# Side-chain swaps in a nanobody designed against ARI8

The target is the probable E3 ubiquitin-protein ligase ARI8 from Atherinomorphae.

Target sequence, possibly a single domain: MCSRCSYDADSATGGTETMVIQVIVNTFEGQKITVDLCQDEKQLQLMTVLQLKQKIALKLPGRAERMAADMQLIFADKRLDQDSKLLCEFGILHRSLIQMVMSLDGGRGV

Starting nanobody, numbered sequentially along the chain: QVQLVESGGALVQPGGSLRLSCAASGFISSIHIVRWYRQAPGKEREWVAGILRGDDVTSYEDSVKGRFTISRDDARNTVYLQMNSLKPEDTAVYYCAALALKGGSFYGARDYWGQGTQVTVSS

The predicted pose of the binder on its target:
């Protein structure tokens, strides 16, 4: 469980809302895609960076210059490079904007 | 280590149906996501549908939603694309792609691609 989200985990939903928790991913070339993560805040608190990457890769646009295996994600100046960490440890919430960069180009200090 | 073979492409009339298959062999336990793409003559390759291993999460491109269904048969290590109500604009080479994770991590992950199967929809 994510201890960094330690205020009331049960506060928002009551189980009756149909809202899908989503993030917005800005791809390397500036294309924005909306990615559905989960159905409620409780599920979000259990979601890992690995699961986020999997859900992004599920619908990643199929341009030849974009391969799912090359994915590098940034949120609020933090790299999401530890697949086992929870998203809430990075402060990722509904409709957070996540930046995708290419690992080959990202190392050059642009 | 992962090989993908597409099959099932054919010439069909508008309104017809086809089922494409993407059979995986090799180190298939590493495959976490399978996606279908298509490329029409003179166009860029575009995403069509995807399926996540283990919990049946699927996603579809808007123009195929309600007409195409992606599914899997784990016993045969095969992912299917059922294509119904086919239109001439669905004419393309269809490719499957598998994202294989190394030790369950994106570190060292690899994409594998099939060679494609031709679908032609014309009267």
């Amino acid at each position: 469980m994510c201890s960094r989200c330690s205020y009331d985990a049960d506060s928002a939903t009551g189980g009756t809302e149909t809202m899908v928790i989503q993030v917005i991913v800005n791809t390397f070339e500036g294309q924005k895609i909306t990615v559905d993560l989960c159905q409620d805040e409780k599920q979000l608190q259990l979601m890992t960076v690995l699961q986020l990457k999997q859900k992004i890769a599920l619908k990643l646009p199929g341009r030849a210059e974009r391969m799912a295996a090359d994915m590098q994600l940034i949120f609020a100046d933090k790299r999401l490079d530890q697949d086992s960490k929870l998203l809430c440890e990075f402060g990722i919430l509904h409709r957070s904007l996540i930046q995708m960069v290419m690992s080959l180009d990202g190392g050059r200090g642009v | 280590q992962v090989q993908l073979v597409e099959s099932g492409g054919a010439l069909v009339q508008p309104g017809g149906s086809l089922r494409l298959s993407c059979a995986a062999s090799g180190f298939i336990s590493s495959i976490h996501i399978v996606r279908w793409y298509r490329q029409a003559p003179g166009k860029e390759r575009e995403w069509v549908a995807g399926i996540l291993r283990g919990d049946d999460v699927t996603s579809y491109e808007d123009s195929v939603k309600g007409r195409f269904t992606i599914s899997r048969d784990d016993a045969r290590n095969t992912v299917y694309l059922q294509m119904n109500s086919l239109k001439p604009e669905d004419t393309a080479v269809y490719y499957c792609a598998a994202l294989a994770l190394k030790g369950g991590s994106f570190y060292g992950a690899r994409d594998y691609w099939g060679q494609g199967t031709q679908v032609t929809v014309s009267s």

All structures and binding effects here are computed, and none has been measured in an experiment.

## Step 1: S59D/R110M/D111V

S59D/R110M/D111V is predicted to bind far worse than the starting design, which remains the parent, the best design so far. In the parent, binder S59 rests against target L58, R110 grazes target A69, and D111 hydrogen-bonds to the target backbone at A68. The variant has no reliable pose. Placing a charge beside a leucine or removing a hydrogen-bond acceptor could hurt, but these effects cannot be separated.

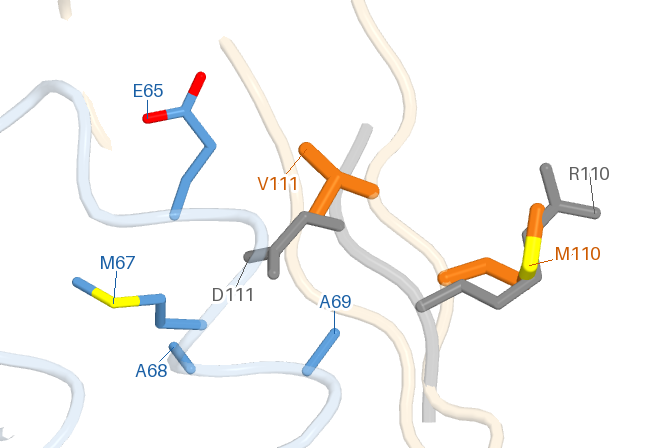
D111V and R110M near target E65, M67, A68 and A69, with old side chains gray, new ones orange and target residues blue. Only one of the repeated predictions is pictured each time, with dashes for its possible hydrogen bonds; the description keeps to bonds found in a majority of the models.

## Step 2: I33V/V57D

With I33V/V57D the modelled interaction gets stronger, and this variant becomes the parent. In binder CDR2, V57 only brushes target K55 and L58, whereas D57 forms a salt bridge with K55. In CDR1, the smaller V33 keeps its packing on target A57 and L58 but gives up Q54, which binder L101 now meets. The new charge pair is a plausible source of the gain, although neither swap is tested alone.

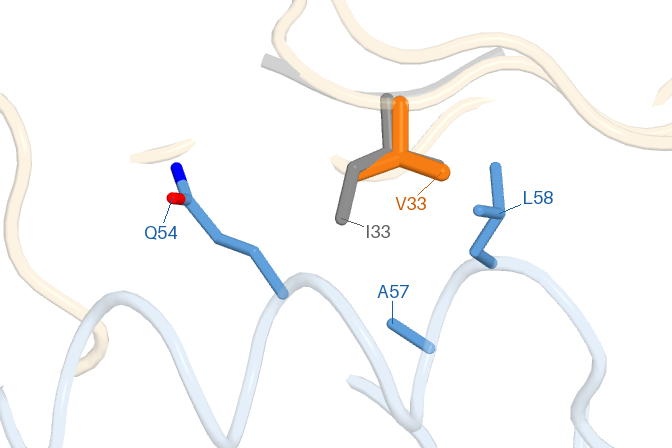
I33V beside target Q54, A57 and L58.

## Step 3: F106Y

F106Y scores far below the parent. Binder F106, in CDR3, nestles among target L50, K53, Q54 and M71, while its backbone hydrogen-bonds to target D83. Tyrosine adds only a hydroxyl, yet the nanobody can no longer be placed with confidence. The likely reading is that this pocket lacks the room or a suitable partner for a polar group at the ring's tip.

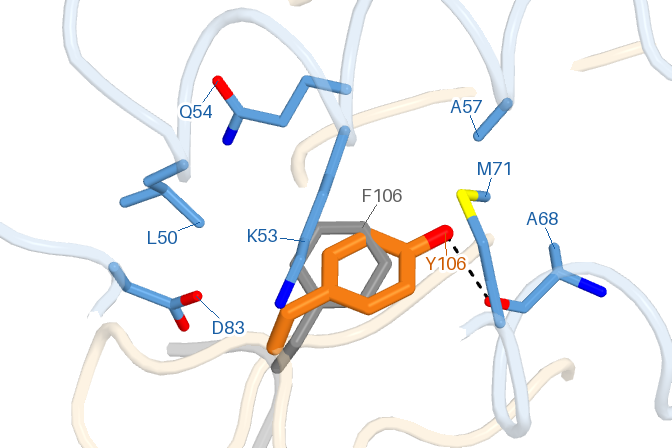
F106Y among target L50, K53, Q54, M71 and D83.

## Step 4: H32Y/L99F/F106W

H32Y/L99F/F106W makes the modelled interaction much weaker. In the parent, binder H32 lies at the edge of target Q54, L99 sits against target A68 and A69, and F106 occupies its pocket. All three swaps add bulk, so crowding is a reasonable guess, but there is no dependable pose to show where it might arise.

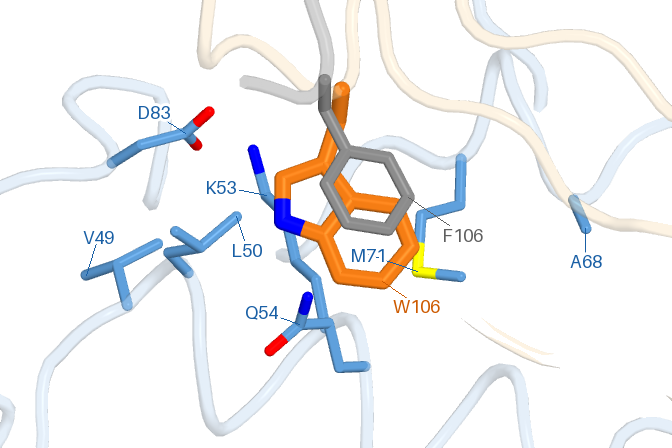
F106W laid onto the parent's pose, near target L50, K53, Q54 and M71.

## Step 5: R35L/G50M/L52T

The variant R35L/G50M/L52T is predicted to bind far worse. These binder positions surround target L58: R35 and L52 press against it and G50 just reaches it, with L52 also meeting target Q54. No convincing pose emerges after the swaps. Reshaping several sides of this leucine's seat probably spoils the fit, even though two of the new side chains are hydrophobic.

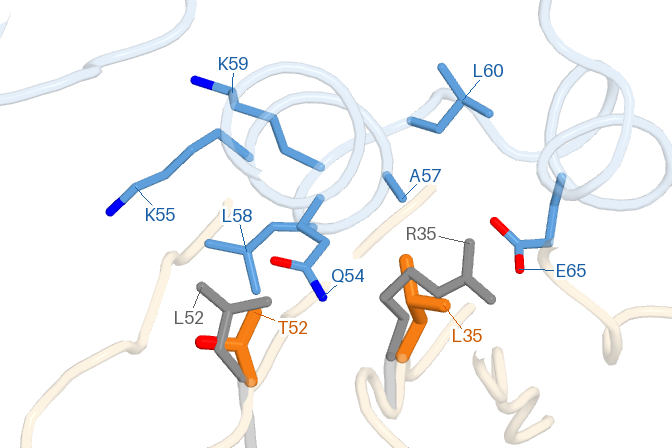
R35L and L52T laid onto the parent's pose, near target Q54, A57 and L58.

## Step 6: R35N

On its own, R35N scores far below the parent. Binder R35 lies against target L58, a reminder that arginine offers a long packing surface as well as a charge. Asparagine is short and polar and probably cannot supply that surface, though the variant's placement is too uncertain to confirm this.

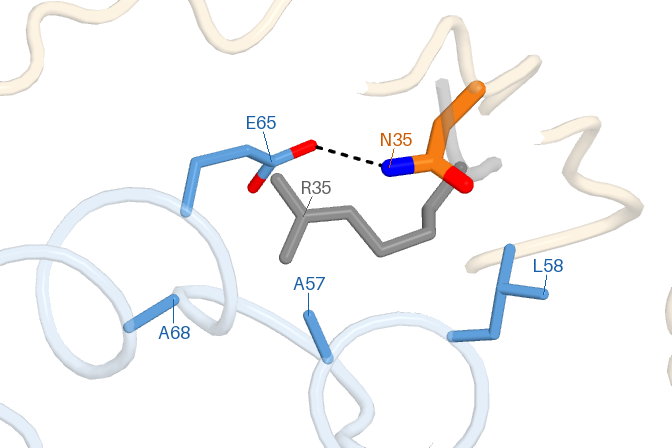
R35N near target A57, L58, E65 and A68.

## Step 7: Y107R

Y107R is predicted to bind better and is carried forward. Either side chain at this CDR3 position makes only glancing contact with target D83, and the variant loses a hydrogen bond from binder D111 to the target backbone at A69. A positive charge near an aspartate may help, but no salt bridge appears, and the contacts do not explain the gain.

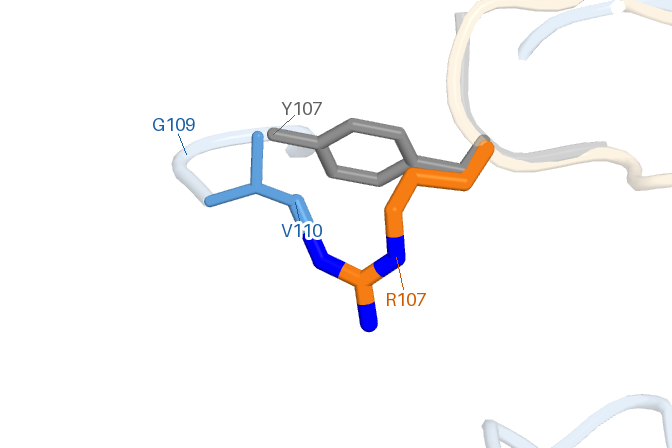
Y107R with target G109 and V110.

## Step 8: H32A/R53L/K102R

H32A/R53L/K102R scores above the parent and replaces it. Binder position 32 skims target Q54 before and after, while positions 53 and 102 have no lasting target contact. The visible change is elsewhere: binder D55 gains a salt bridge with target K55. Removing the nearby positive charge of binder R53 might free D55 for this pairing, but no single swap can be credited.

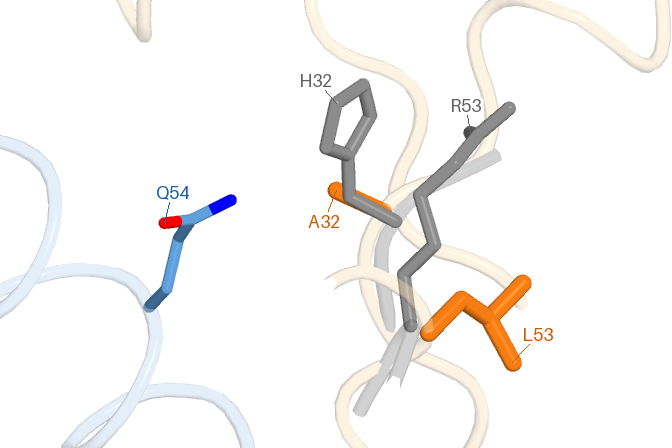
H32A and R53L with target Q54.

## Step 9: G104I

After G104I, the modelled interaction gets weaker. Binder G104 grazes target L50, and isoleucine adds only a faint contact with target D83. Binder D111 regains its hydrogen bond to the target backbone at A69, so the contacts offer no clear cause. Perhaps CDR3 needs a backbone shape that glycine adopts more easily than a branched residue.

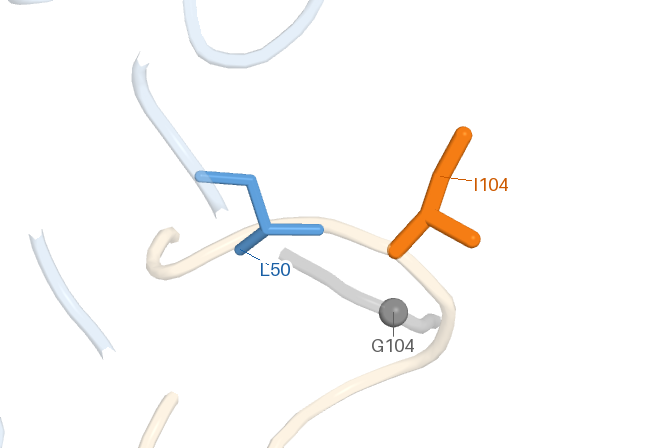
G104I beside target L50.

## Step 10: G104Y/F106D

G104Y/F106D is predicted to bind much worse. Neither new residue holds a target contact, and the pose shifts. Binder Y37 and W47 lose their hydrogen bonds to the target backbone at L60 and L58, and new contacts, including a bond from Y37 to target E65, do not compensate. Putting a small charged group in place of the well-packed F106 ring is a likely cause, though losing the glycine may contribute.

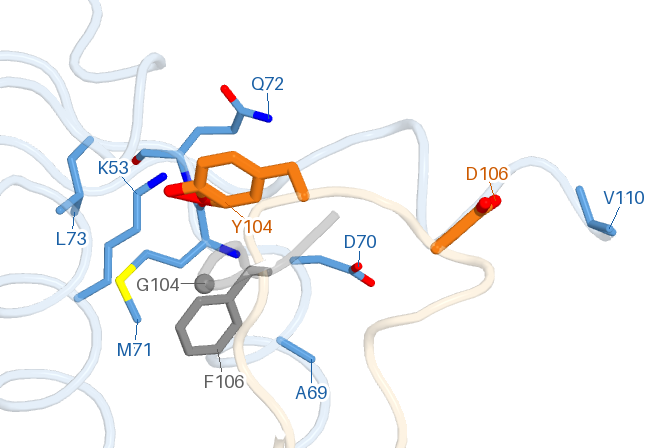
F106D and G104Y, with the parent laid onto the new pose, near target K53, A69, D70 and M71.

## Step 11: G50I

The single swap G50I scores far below the parent. Binder G50 makes only marginal contact with target L58, and with isoleucine there is no trustworthy pose. Glycine's lack of a side chain probably leaves space for the target leucine. A position with little contact can therefore still be tightly constrained.

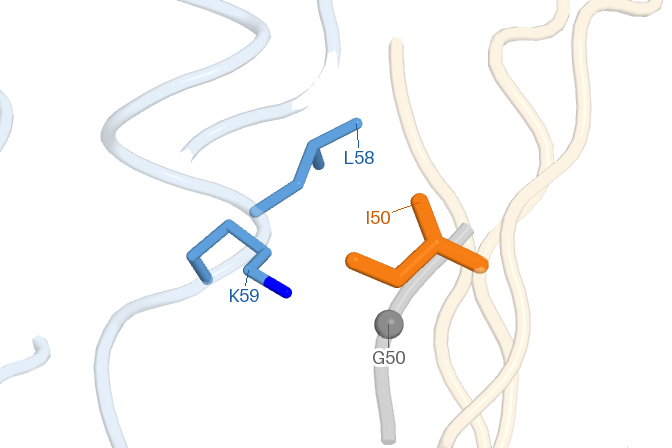
G50I beside target L58 and K59.

## Step 12: L99V/L101R/R110K

With L99V/L101R/R110K, the modelled interaction gets far weaker. In the parent's CDR3, L99 covers target A68 and A69, L101 brushes target L50 and Q54, and R110 just reaches target A69. Valine may be too short to cover the alanines, and arginine may sit poorly by L50. With the variant's pose unresolved, both ideas remain conjecture.

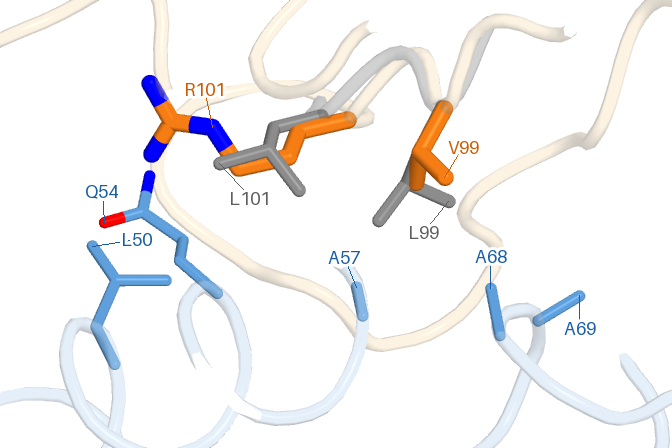
L99V and L101R near target L50, Q54, A68 and A69.

## Step 13: L52G/D57L/S59F

L52G/D57L/S59F is predicted to bind far worse. In binder CDR2, it removes the side chain resting on target Q54, takes away a charge paired with target K55, and puts a large ring where serine meets target L58. Any of these could be costly, and no reliable pose is available to distinguish them.

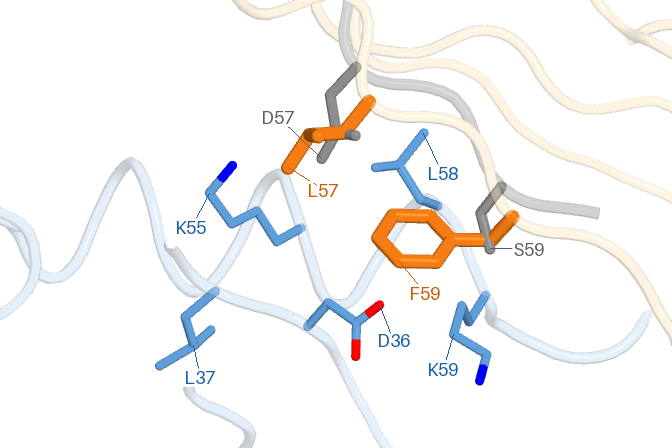
S59F and D57L near target K55, L58 and K59.

## Step 14: L53S

L53S scores below the parent. Neither residue at this binder position keeps a contact with the target. Even so, binder D55 loses its salt bridge to target K55, while binder W47 and L52 gain packing on target L58. Position 53 may act indirectly, with leucine helping CDR2 present D55 to the lysine. The bridge is also absent in the earlier parents carrying R53.

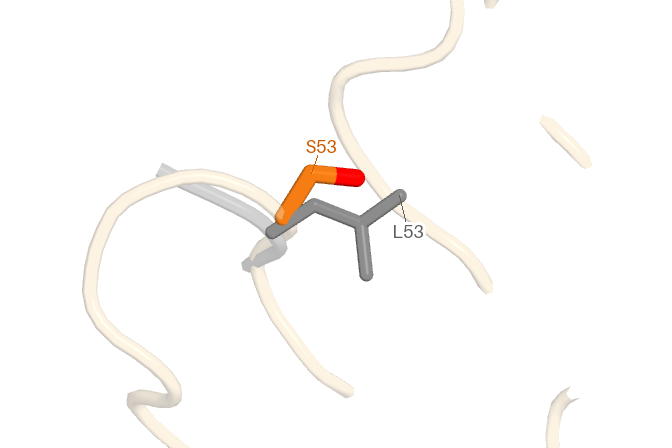
L53S, with no target residue close enough to be drawn.

## Step 15: R35W/G50V

R35W/G50V leaves the modelled interaction much weaker. Both binder positions face target L58 in the parent, and the variant cannot be positioned confidently. The result agrees with steps 6 and 11, where changing either position alone is very costly. Extra hydrophobic bulk seems a poor substitute for a matching shape.

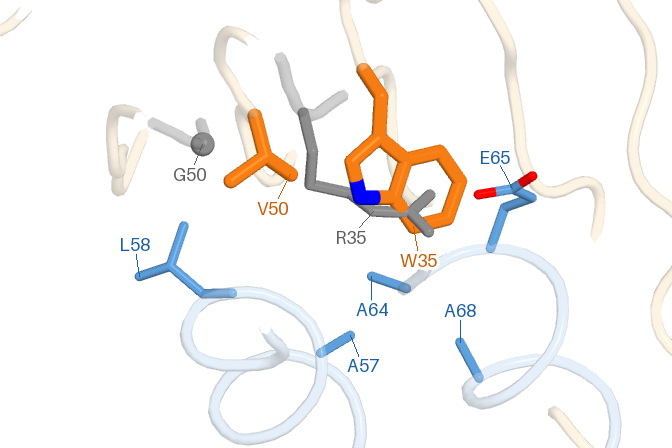
R35W and G50V near target A57, L58, A64 and E65.

## Step 16: S105R/R107Y

The pair S105R/R107Y is predicted to bind far worse. Binder S105 hydrogen-bonds to target D83, whereas R105 only skims target A69, D70 and D105, and binder Y107 has no stable contact. The pose shifts: binder Y37 and W47 lose their bonds to the target backbone, although R35 gains bonds to it at L60 and G62. R107Y undoes step 7, and losing the small serine donor plausibly adds to that cost.

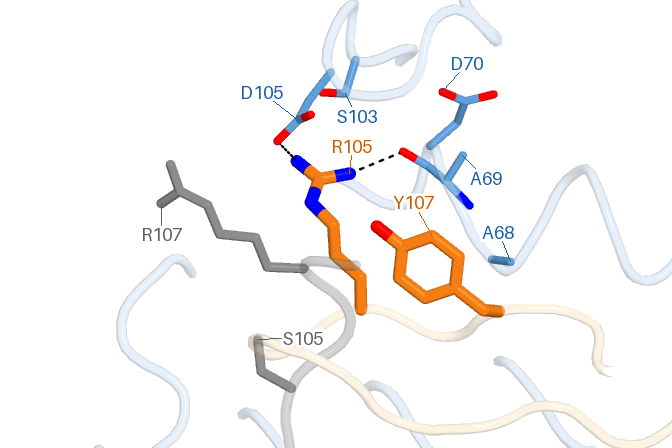
S105R and R107Y, with the parent laid onto the new pose, near target A69, D70 and D105.

## Step 17: V33R/D57L/T58I

V33R/D57L/T58I scores far below the parent. Binder V33 sits against target Q54 and L58, D57 pairs with target K55, and T58 lightly touches target L58. The variant yields no credible pose. A long charged residue may not fit in valine's place, and leucine cannot make the salt bridge, but each swap's share is unknown.

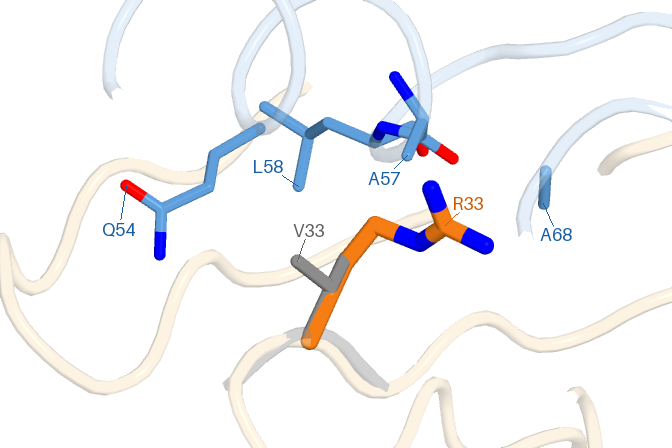
V33R laid onto the parent's pose, near target Q54, A57, L58 and A68.

## Step 18: R35Y/L52S/T58W

With R35Y/L52S/T58W, the nanobody is predicted to bind much worse. Binder Y35 packs against target A57 and A64 and hydrogen-bonds to the A57 backbone. However, binder S52 only grazes target Q54, and W58 touches target L58 as lightly as threonine does. Binder Y37 and W47 lose their bonds to the target backbone, and E44 loses its salt bridge to target R63. The local gains appear to come at the expense of the framework's grip.

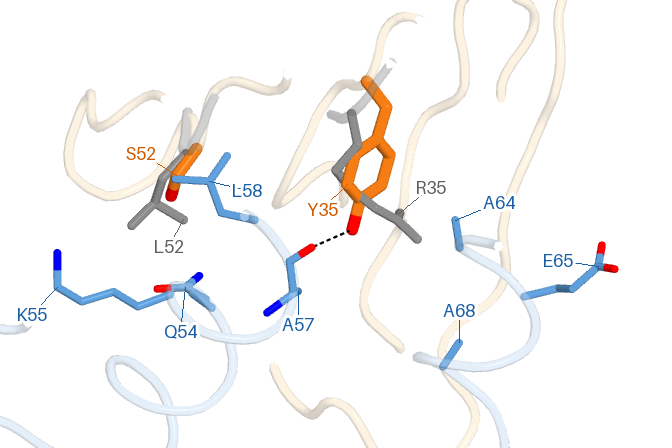
R35Y and L52S near target Q54, A57, L58 and A64.

## Step 19: R35N/D57M/F106T

R35N/D57M/F106T makes the modelled interaction far weaker. The binder gives up the arginine lying on target L58, an aspartate paired with target K55, and the ring among target L50, K53, Q54 and M71. No dependable pose remains. R35N is already very costly alone in step 6, so this result says little about the other two swaps.

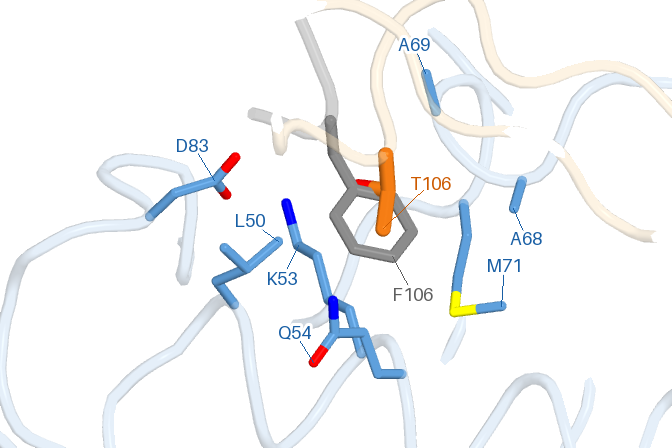
F106T among target L50, K53, Q54, M71 and D83.

## The best design in the series

The step 8 variant is the best overall and is predicted to bind far better than the start. It carries H32A/I33V/R53L/V57D/K102R/Y107R, and its interface is modelled with confidence.

Final sequence: QVQLVESGGALVQPGGSLRLSCAASGFISSIAVVRWYRQAPGKEREWVAGILLGDDDTSYEDSVKGRFTISRDDARNTVYLQMNSLKPEDTAVYYCAALALRGGSFRGARDYWGQGTQVTVSS

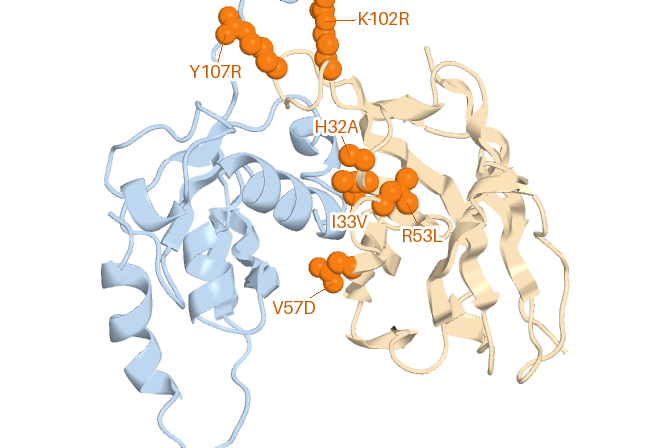
The whole final complex, with the target pale blue, the binder pale orange and side chains that differ from the start as orange spheres.

## What this target wants from a binder

The predictions favor a close fit around target L58, supplied by binder V33, R35 and S59, with G50 apparently leaving room and L52 resting on nearby target Q54. They also favor phenylalanine at binder position 106, among target L50, K53, Q54 and M71. Single swaps give the clearest support for keeping R35, G50 and F106. Binder L99 and A109 add nonpolar cover over the target's A68 and A69 patch.

Around this core, the favored design pairs acidic D55 and D57 with target K55 and offers small, polar S105 to target D83. Its framework matters too: Y37 and W47 bond to the target backbone, E44 pairs with target R63, and W113 rests on target E65. Despite little direct contact, the predictions prefer leucine to serine at binder position 53, glycine to isoleucine at 104, and arginine to tyrosine at 107.

They argue against bulk at binder position 50, a polar tip on the ring at 106, and replacing R35. Combinations that remove D57 or trade the framework's hydrogen bonds for new contacts elsewhere are also consistently predicted to bind far worse.